Designing a nanobody against the phosphatase KdsC

An aspartate on a surface loop of KdsC, the bacterial 3-deoxy-D-manno-octulosonate 8-phosphate phosphatase, meets all three binding loops (CDRs) of our starting nanobody. Every structure and binding outcome here comes from computation, not from experiment.

Target sequence: MITEKLKKIKLVITDIDGVLTDGLLHYDANGEAIKSFHVRDGLGIRMLIESGIQVAVLSGRDSSILRKRIADLKISHFILGKLEKESACFQLMQQNNVAAEETAYIGDDSVDLPAFAVCGLSFTVADAPQYVKTCADYVLQLGGGKGAFREMSDMILEAQGKSEVYATAKGFLKTVEKMTQ

Starting nanobody: EVQLLESGGGEVQPGGSLRLSCAASGFPFRYQSMSWYRQAPGKQREWVSYIKYSGITDYAESVKGRFTISRDNAKNTLYLQMSSLRAEDTAVYYCAKETLVRTSGYEDVELAVWGQGTLVTVKP

Modelled complex:
Amino acid sequence: MITEKLKKIKLVITDIDGVLTDGLLHYDANGEAIKSFHVRDGLGIRMLIESGIQVAVLSGRDSSILRKRIADLKISHFILGKLEKESACFQLMQQNNVAAEETAYIGDDSVDLPAFAVCGLSFTVADAPQYVKTCADYVLQLGGGKGAFREMSDMILEAQGKSEVYATAKGFLKTVEKMTQ
Amino acid sequence: EVQLLESGGGEVQPGGSLRLSCAASGFPFRYQSMSWYRQAPGKQREWVSYIKYSGITDYAESVKGRFTISRDNAKNTLYLQMSSLRAEDTAVYYCAKETLVRTSGYEDVELAVWGQGTLVTVKP
Repeated sequence: MITEKLKKIKLVITDIDGVLTDGLLHYDANGEAIKSFHVRDGLGIRMLIESGIQVAVLSGRDSSILRKRIADLKISHFILGKLEKESACFQLMQQNNVAAEETAYIGDDSVDLPAFAVCGLSFTVADAPQYVKTCADYVLQLGGGKGAFREMSDMILEAQGKSEVYATAKGFLKTVEKMTQ
Repeated sequence: EVQLLESGGGEVQPGGSLRLSCAASGFPFRYQSMSWYRQAPGKQREWVSYIKYSGITDYAESVKGRFTISRDNAKNTLYLQMSSLRAEDTAVYYCAKETLVRTSGYEDVELAVWGQGTLVTVKP
């Protein structure tokens, strides 16, 4: 069942805080100063993109820190500063010419529930609240900012027969060559 | 408390139709993927269909084209319209809400709430 849904995925939409980060906000007197991202999640994003699976960011926050990370990972599609996620998911699907059944979403909190409802496959992280977990299709073993995105991206690539991009030295080196071009 | 209550089962002749209902309460029904399962006498429970709020549906091959899943989010109700019924469709039908959870042992465990079921009997 889940394997058949994973095979259909052409777009992954990800939340940021509590998914790519551990959910902590690091403030100084001028506002949020630092975000901490997991390196394995970054590589997971790049491997999806290089394998022909689109990645988009959907966040209720907008910051120069986040925009820098998006640019560094070469993510072309994003909606920032938007709390209403149902319509944002449809907008991202339209921009990417994909159907809802071809879209996966990963989130960690109540704001993500409307996105879970409209995307073909929904994931949450191990440290999400229980009421979020019961609404997701799949609860990952790893927590936000601890490699959960990478756990999901490896599942998608494996189901699509593309695991060589991360599981063999030869396949990985071919993928790295694409990233530098 | 989460509750699922199926109804609409009964006896029907081959080729007939039935509509099953599942009344849901105790959770935010709108945000849940909902499923139908069935269990024939002496057999394991098998998946029949699911539906998401967005209208995404899927069906087991054995029922594709004959069964239609739908939902009424205003009434917190899940439906299964069954047509062209066959003797092998005889089973107890269950609605469910479910989530898969990966354990530290890399096993997927289903967390599910089930209804009590409603019996559908298709005469031979």

Numbering runs sequentially along each chain, without an antibody scheme, and that aspartate is target D137. Each round changes the nanobody's parent sequence, meaning the best design so far.

1. Q: In CDR1, P28 grazes target C135, while Y31 rests against target L113 and P114. What do P28I and Y31F do together? A: The variant is predicted to bind much worse, and the parent sequence stays. No reliable pose emerges, so contacts cannot tell us whether the rigid proline, the tyrosine hydroxyl or both are missed.

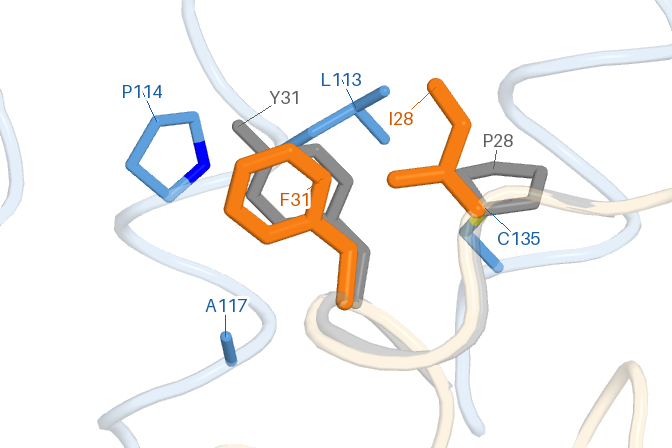
Y31F and P28I laid onto the earlier pose near target L113, P114 and C135, with old side chains gray, new ones orange and target residues blue. Here and below, any dashes link polar atoms that lie close in one sampled model; the text follows the consensus of the predictions, so the two can differ.

2. Q: S33 in CDR1 hydrogen-bonds to target D137, and D58 in CDR2 just reaches target K8. How do S33K and D58E fare? A: Predicted binding is improved, and both changes enter the parent sequence. K33 forms a salt bridge with D137, and the longer E58 forms one with K8. Together these probably outweigh K33's closeness to the like-charged target K5 and binder K52's lost packing against target C119 and G120.

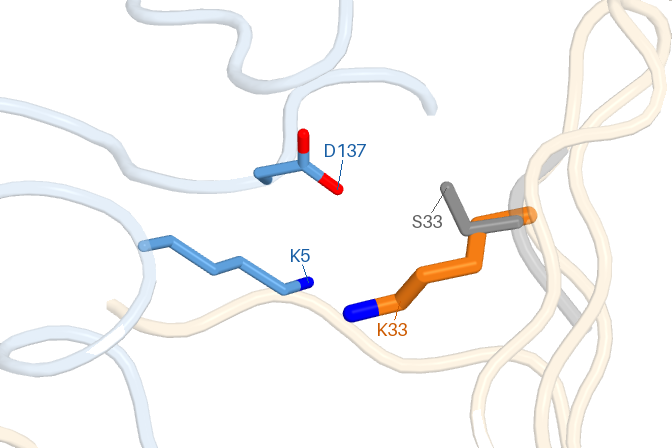
S33K beside target K5 and D137.

3. Q: Y53 in CDR2 leans on target A117, and D108 in CDR3 both packs against and hydrogen-bonds to target Y138. What follows from Y53F with D108K? A: The pair is expected to reduce affinity sharply and is dropped. The nanobody cannot be placed with confidence. Lysine cannot accept a hydrogen bond as aspartate can, but the hydroxyl lost at position 53 may also matter.

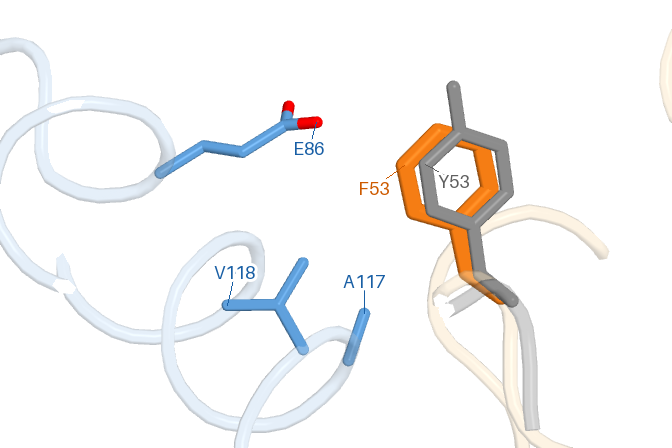
Y53F near target E86, A117 and V118.

4. Q: What about Y31F alone, at the ring that lies against target L113 and P114? A: It is computed to be strongly unfavorable, so Y31 stays. Removing one hydroxyl is enough to hurt this parent sequence, although without a dependable pose the contacts do not explain why.

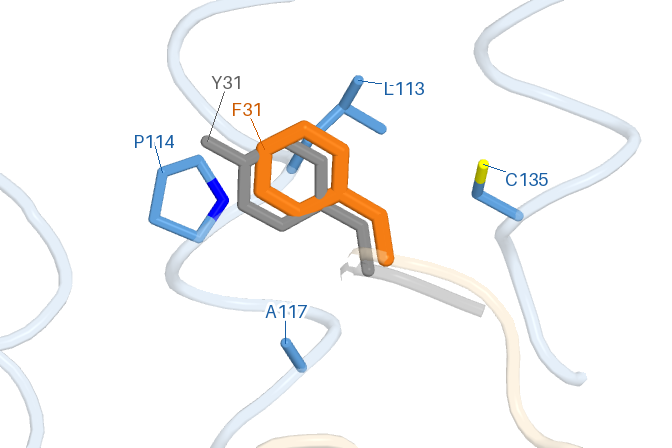
Y31F beside target L113, P114, A117 and C135.

5. Q: In CDR3, L100 packs against target I2 and Y138 and pairs its backbone with target D137 and V139. R102 also pairs with V139, contacts target Y138, Q141 and M155, and forms a salt bridge with target E151. What happens with L100W and R102L? A: Predicted binding is greatly reduced, and neither is kept. The pose becomes uncertain. Tryptophan may crowd the paired backbones, while leucine cannot supply arginine's charge.

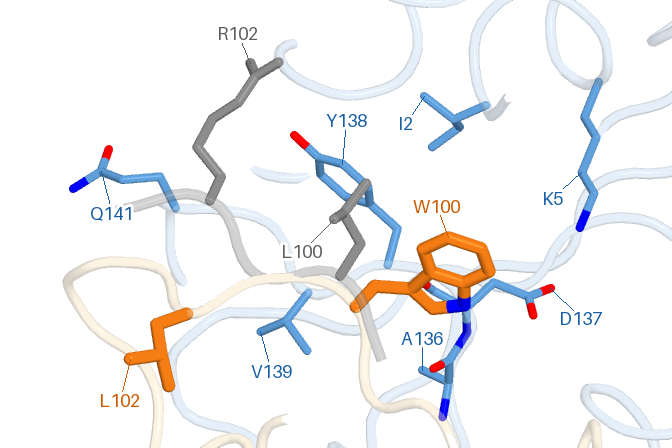
L100W and R102L laid onto the earlier pose near target I2, D137, Y138, V139 and Q141.

6. Q: Q32 in CDR1 hydrogen-bonds to the backbone of target T134, and Y106 in CDR3 brushes target Q141. Do Q32N and Y106G make a difference? A: Predicted binding is essentially unchanged, and the parent sequence stands. The shorter N32 only skims target T134 and C135, and G106 still brushes Q141. Binder I56 gains packing with target C119, while binder R102 loses it with target M155. Neither the glutamine's bond nor the tyrosine's ring seems essential here.

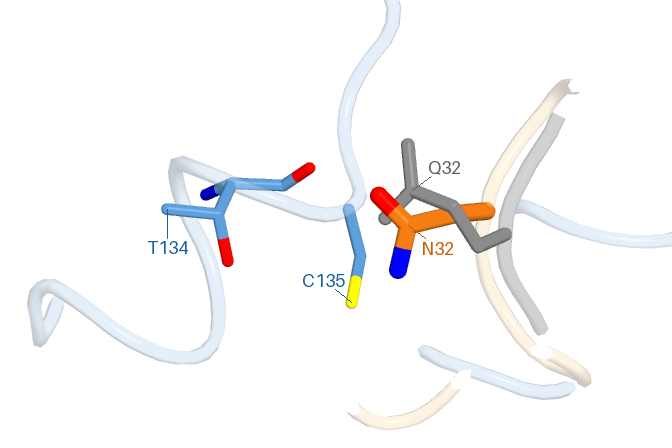
Q32N next to target T134 and C135.

7. Q: I56 in CDR2 sits against target A100 and E101, while E98 in CDR3 hardly meets target A136. Where do I56M and E98G lead? A: This design is predicted to bind far worse and is set aside. It yields no trustworthy pose. Methionine may fit less snugly than branched isoleucine, or glycine may loosen CDR3.

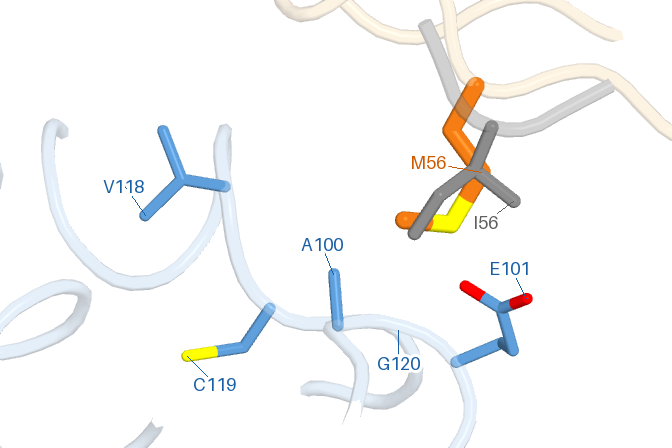
I56M near target A100, E101 and C119.

8. Q: Binder Y31 contacts target L113 and P114, and binder E58 pairs with target K8. How does Y31F do alongside E58W? A: The combination is computed to be highly unfavorable and is discarded. Its placement is unresolved. Tryptophan cannot form the salt bridge, but Y31F alone already hurts this parent sequence, so the cost of E58W is unknown.

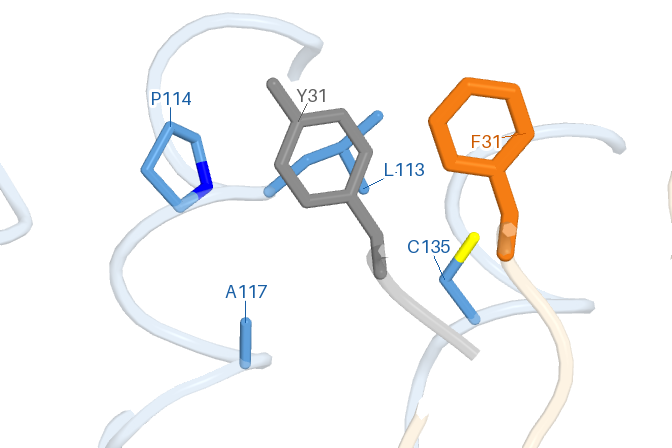
Y31F with target L113, P114, A117 and C135.

9. Q: Binder E98 makes only glancing contact with target A136. What does E98V do by itself? A: It is expected to enhance affinity and joins the parent sequence. V98 has no stable contact with the target, so direct contacts do not explain the gain. Perhaps branched valine favors an extended backbone in this stretch of CDR3, or it helps to remove a negative charge near an acidic target residue.

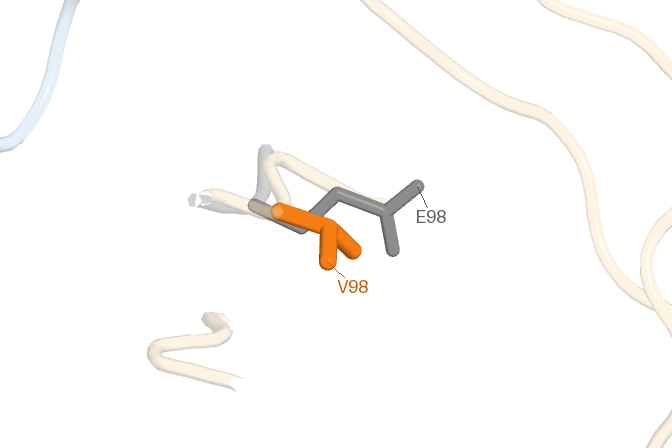
E98V, with no target residue close enough to be drawn.

10. Q: K52 in CDR2 forms a salt bridge with target D137 and hydrogen-bonds to the target backbone at F116, C119 and G120. T99 in CDR3 bonds to that backbone at T134 and A136. What comes of K52I and T99N? A: Predicted binding is steeply reduced, so both old residues remain. No convincing pose is found. Isoleucine has none of lysine's polar chemistry, and asparagine may miss the atoms that threonine reaches.

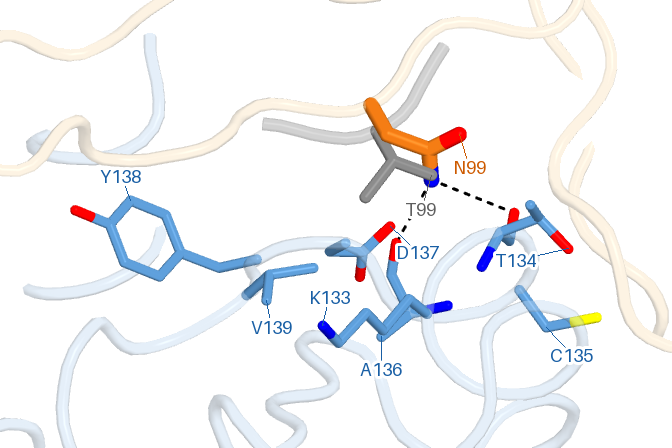
T99N beside target residues K133 through V139.

11. Q: Y50 in CDR2 packs against and hydrogen-bonds to target K5, and K97 in CDR3 lightly touches target T134. How do Y50L and K97E turn out? A: They are expected to reduce affinity substantially and are left behind. L50 scarcely reaches K5, and E97 stays marginal. Binder E58 gains a salt bridge to K5, but binder R30 loses its bridge to target E86, and binder S54 its backbone bond to target A117. Such scattered effects suggest that the whole nanobody shifts.

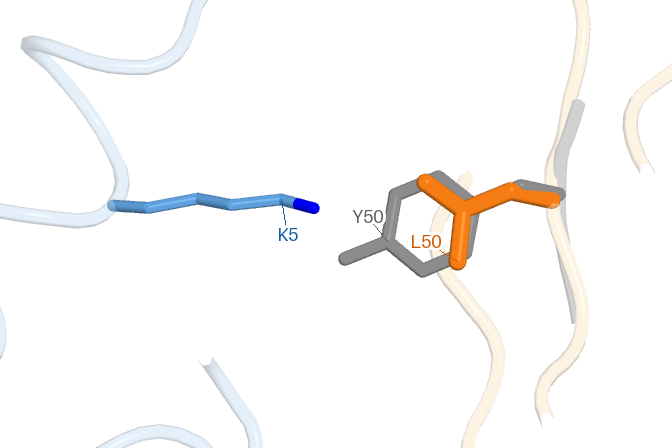
Y50L next to target K5.

12. Q: Binder Q32 bonds to the backbone of target T134, and L111 in CDR3 skims target Q130 and T134. What is the effect of Q32F with L111S? A: The result is predicted to bind much worse, leaving the parent sequence in place. There is no reliable pose to inspect. A rigid ring may be too bulky at position 32, or serine may remove support for CDR3.

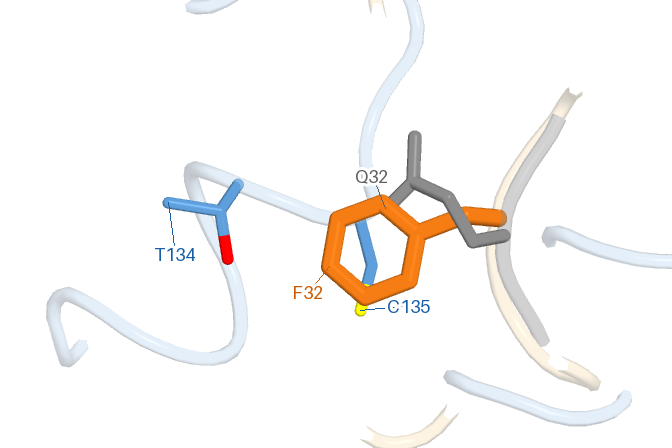
Q32F near target T134 and C135.

13. Q: Binder I56 lies against target A100 and E101. What happens with I56H alone? A: Histidine is computed to be very unfavorable and is not adopted. H56 makes no lasting target contact, and the salt bridges from binder R30 to target E86 and binder E58 to target K8 disappear. Isoleucine's nonpolar packing probably helps seat the wider interface in a way that a flat, polar ring does not.

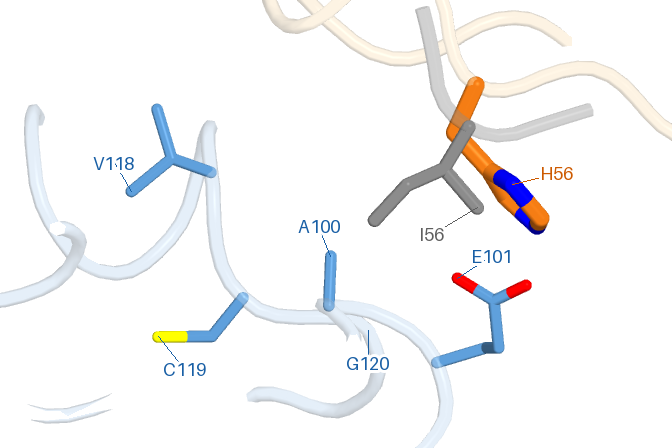
I56H near target A100, E101 and C119.

14. Q: R30 in CDR1 pairs with target E86, and V101 in CDR3 rests on target V139. What do R30K and V101N bring? A: Predicted binding is greatly reduced, and neither carries forward. N101 still packs against V139, but K30 has no steady partner, and binder S54 loses its backbone bond to target A117. Lysine may lack arginine's reach, though a polar amide against valine could also be costly.

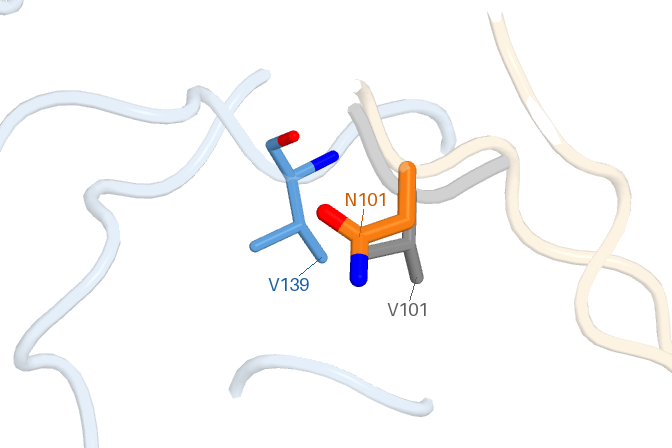
V101N against target V139.

15. Q: Binder Y31 packs with target L113 and P114, while binder K97 grazes target T134. How does Y31I with K97Q compare? A: It is predicted to bind far worse and is dropped. I31 touches target L113 and C135 but leaves P114, and Q97 has no stable contact. Binder I56 loses its packing with target E101, and binder R102 its salt bridge to target E151. Losing the ring, the charge or both may alter how the nanobody sits.

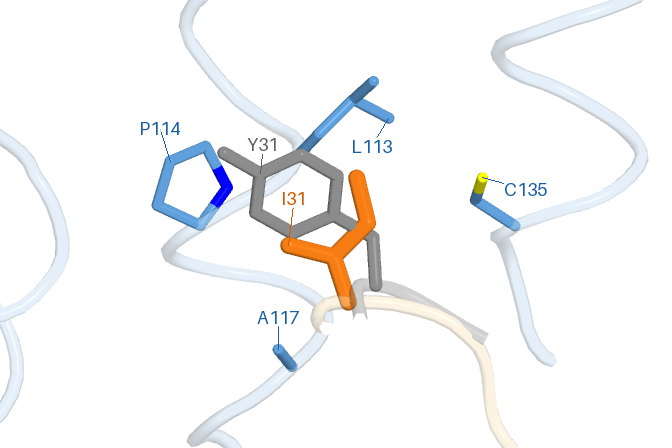
Y31I among target L113, P114, A117 and C135.

16. Q: S104 in CDR3 hydrogen-bonds through its backbone to target Q141. What does S104G do? A: This change is expected to reduce affinity sharply, so serine stays. The backbone bond survives, but binder R102 loses its salt bridge to target E151 and its packing with target M155. Glycine's flexibility probably unsettles the loop that positions the arginine.

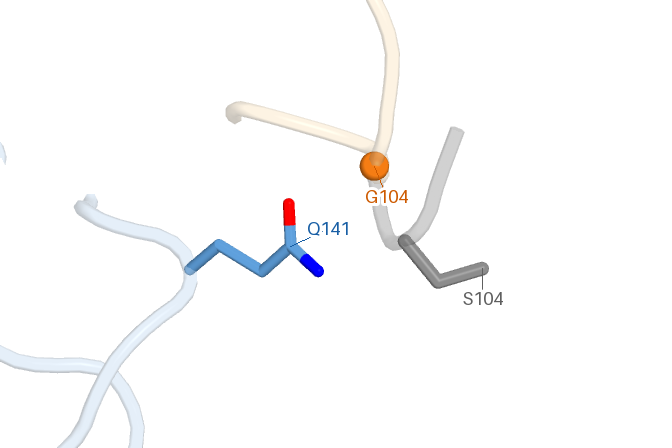
S104G beside target Q141.

17. Q: Binder K33 pairs with target D137 while lying close to target K5, and T103 in CDR3 brushes target Q141. What results from K33I and T103Q? A: The pair is computed to be strongly unfavorable and is not kept. I33 merely packs against D137, and Q103 remains peripheral. The bridge from binder R30 to target E86 and the backbone bond from binder S54 to target A117 also go. Losing the charge pair with D137 plausibly costs more than relieving the repulsion from K5 saves.

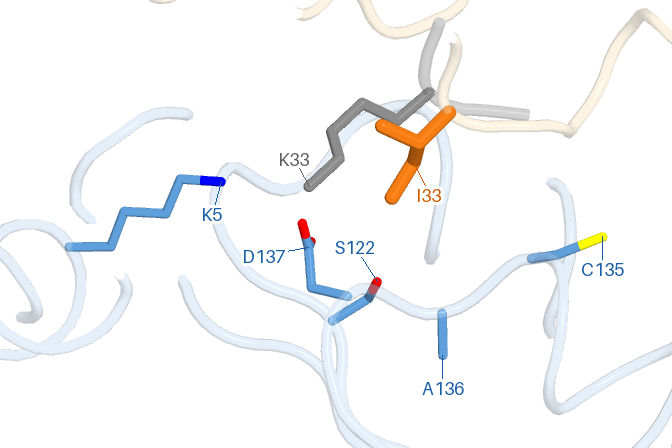
K33I near target K5 and D137.

18. Q: Binder Y31 rests on target L113 and P114, and neighboring Q32 bonds to the backbone of target T134. What happens when Y31F and Q32N come together? A: Predicted binding is improved, and both enter the parent sequence. F31 keeps the ring's packing, N32 only skims target T134 and C135, and binder K97 now bonds to the T134 backbone. The shorter N32 may make room for K97. However, the earlier Y31F variants lack both N32 and V98, so either could explain why phenylalanine is now accepted.

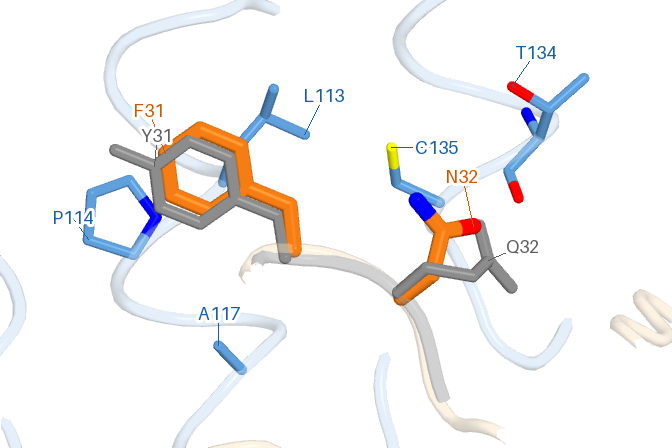
Y31F and Q32N beside target L113, P114, T134 and C135.

The best design overall comes from round 18 and carries Y31F, Q32N, S33K, D58E and E98V. It is predicted to bind far better than the start, with a confidently modelled interface.

Final nanobody: EVQLLESGGGEVQPGGSLRLSCAASGFPFRFNKMSWYRQAPGKQREWVSYIKYSGITEYAESVKGRFTISRDNAKNTLYLQMSSLRAEDTAVYYCAKVTLVRTSGYEDVELAVWGQGTLVTVKP

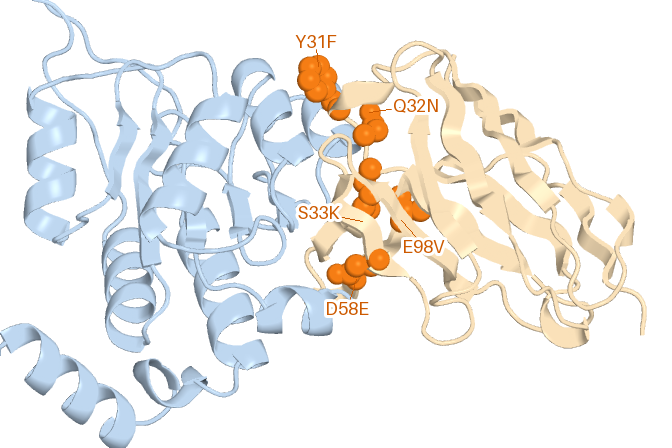
The final complex, with the target pale blue, the binder pale orange and side chains that differ from the start as orange spheres.

So what does KdsC want from a binder? The predictions favor lysines at binder positions 33 and 52 around target D137, supported by salt bridges from binder R30, E58 and R102 to target E86, K8 and E151, respectively. They also favor backbone pairing, from binder L100 and R102 to target D137 and V139 and from binder S54 to target A117, with binder T99 adding hydrogen bonds nearby.

For packing, the preferred design puts an aromatic ring at position 31 against target L113 and P114, tyrosines at 50 and 53 against target K5 and A117, and isoleucine at 56 against target A100 and E101. Valine is favored over glutamate at 98, and phenylalanine at 31 comes out ahead only alongside N32 and V98.

The clearest things to avoid, by these predictions, are histidine at 56 and glycine at 104. Replacing the salt-bridging residues with uncharged ones or adding bulk at 32 or 100 also looks risky, although that evidence comes from paired changes.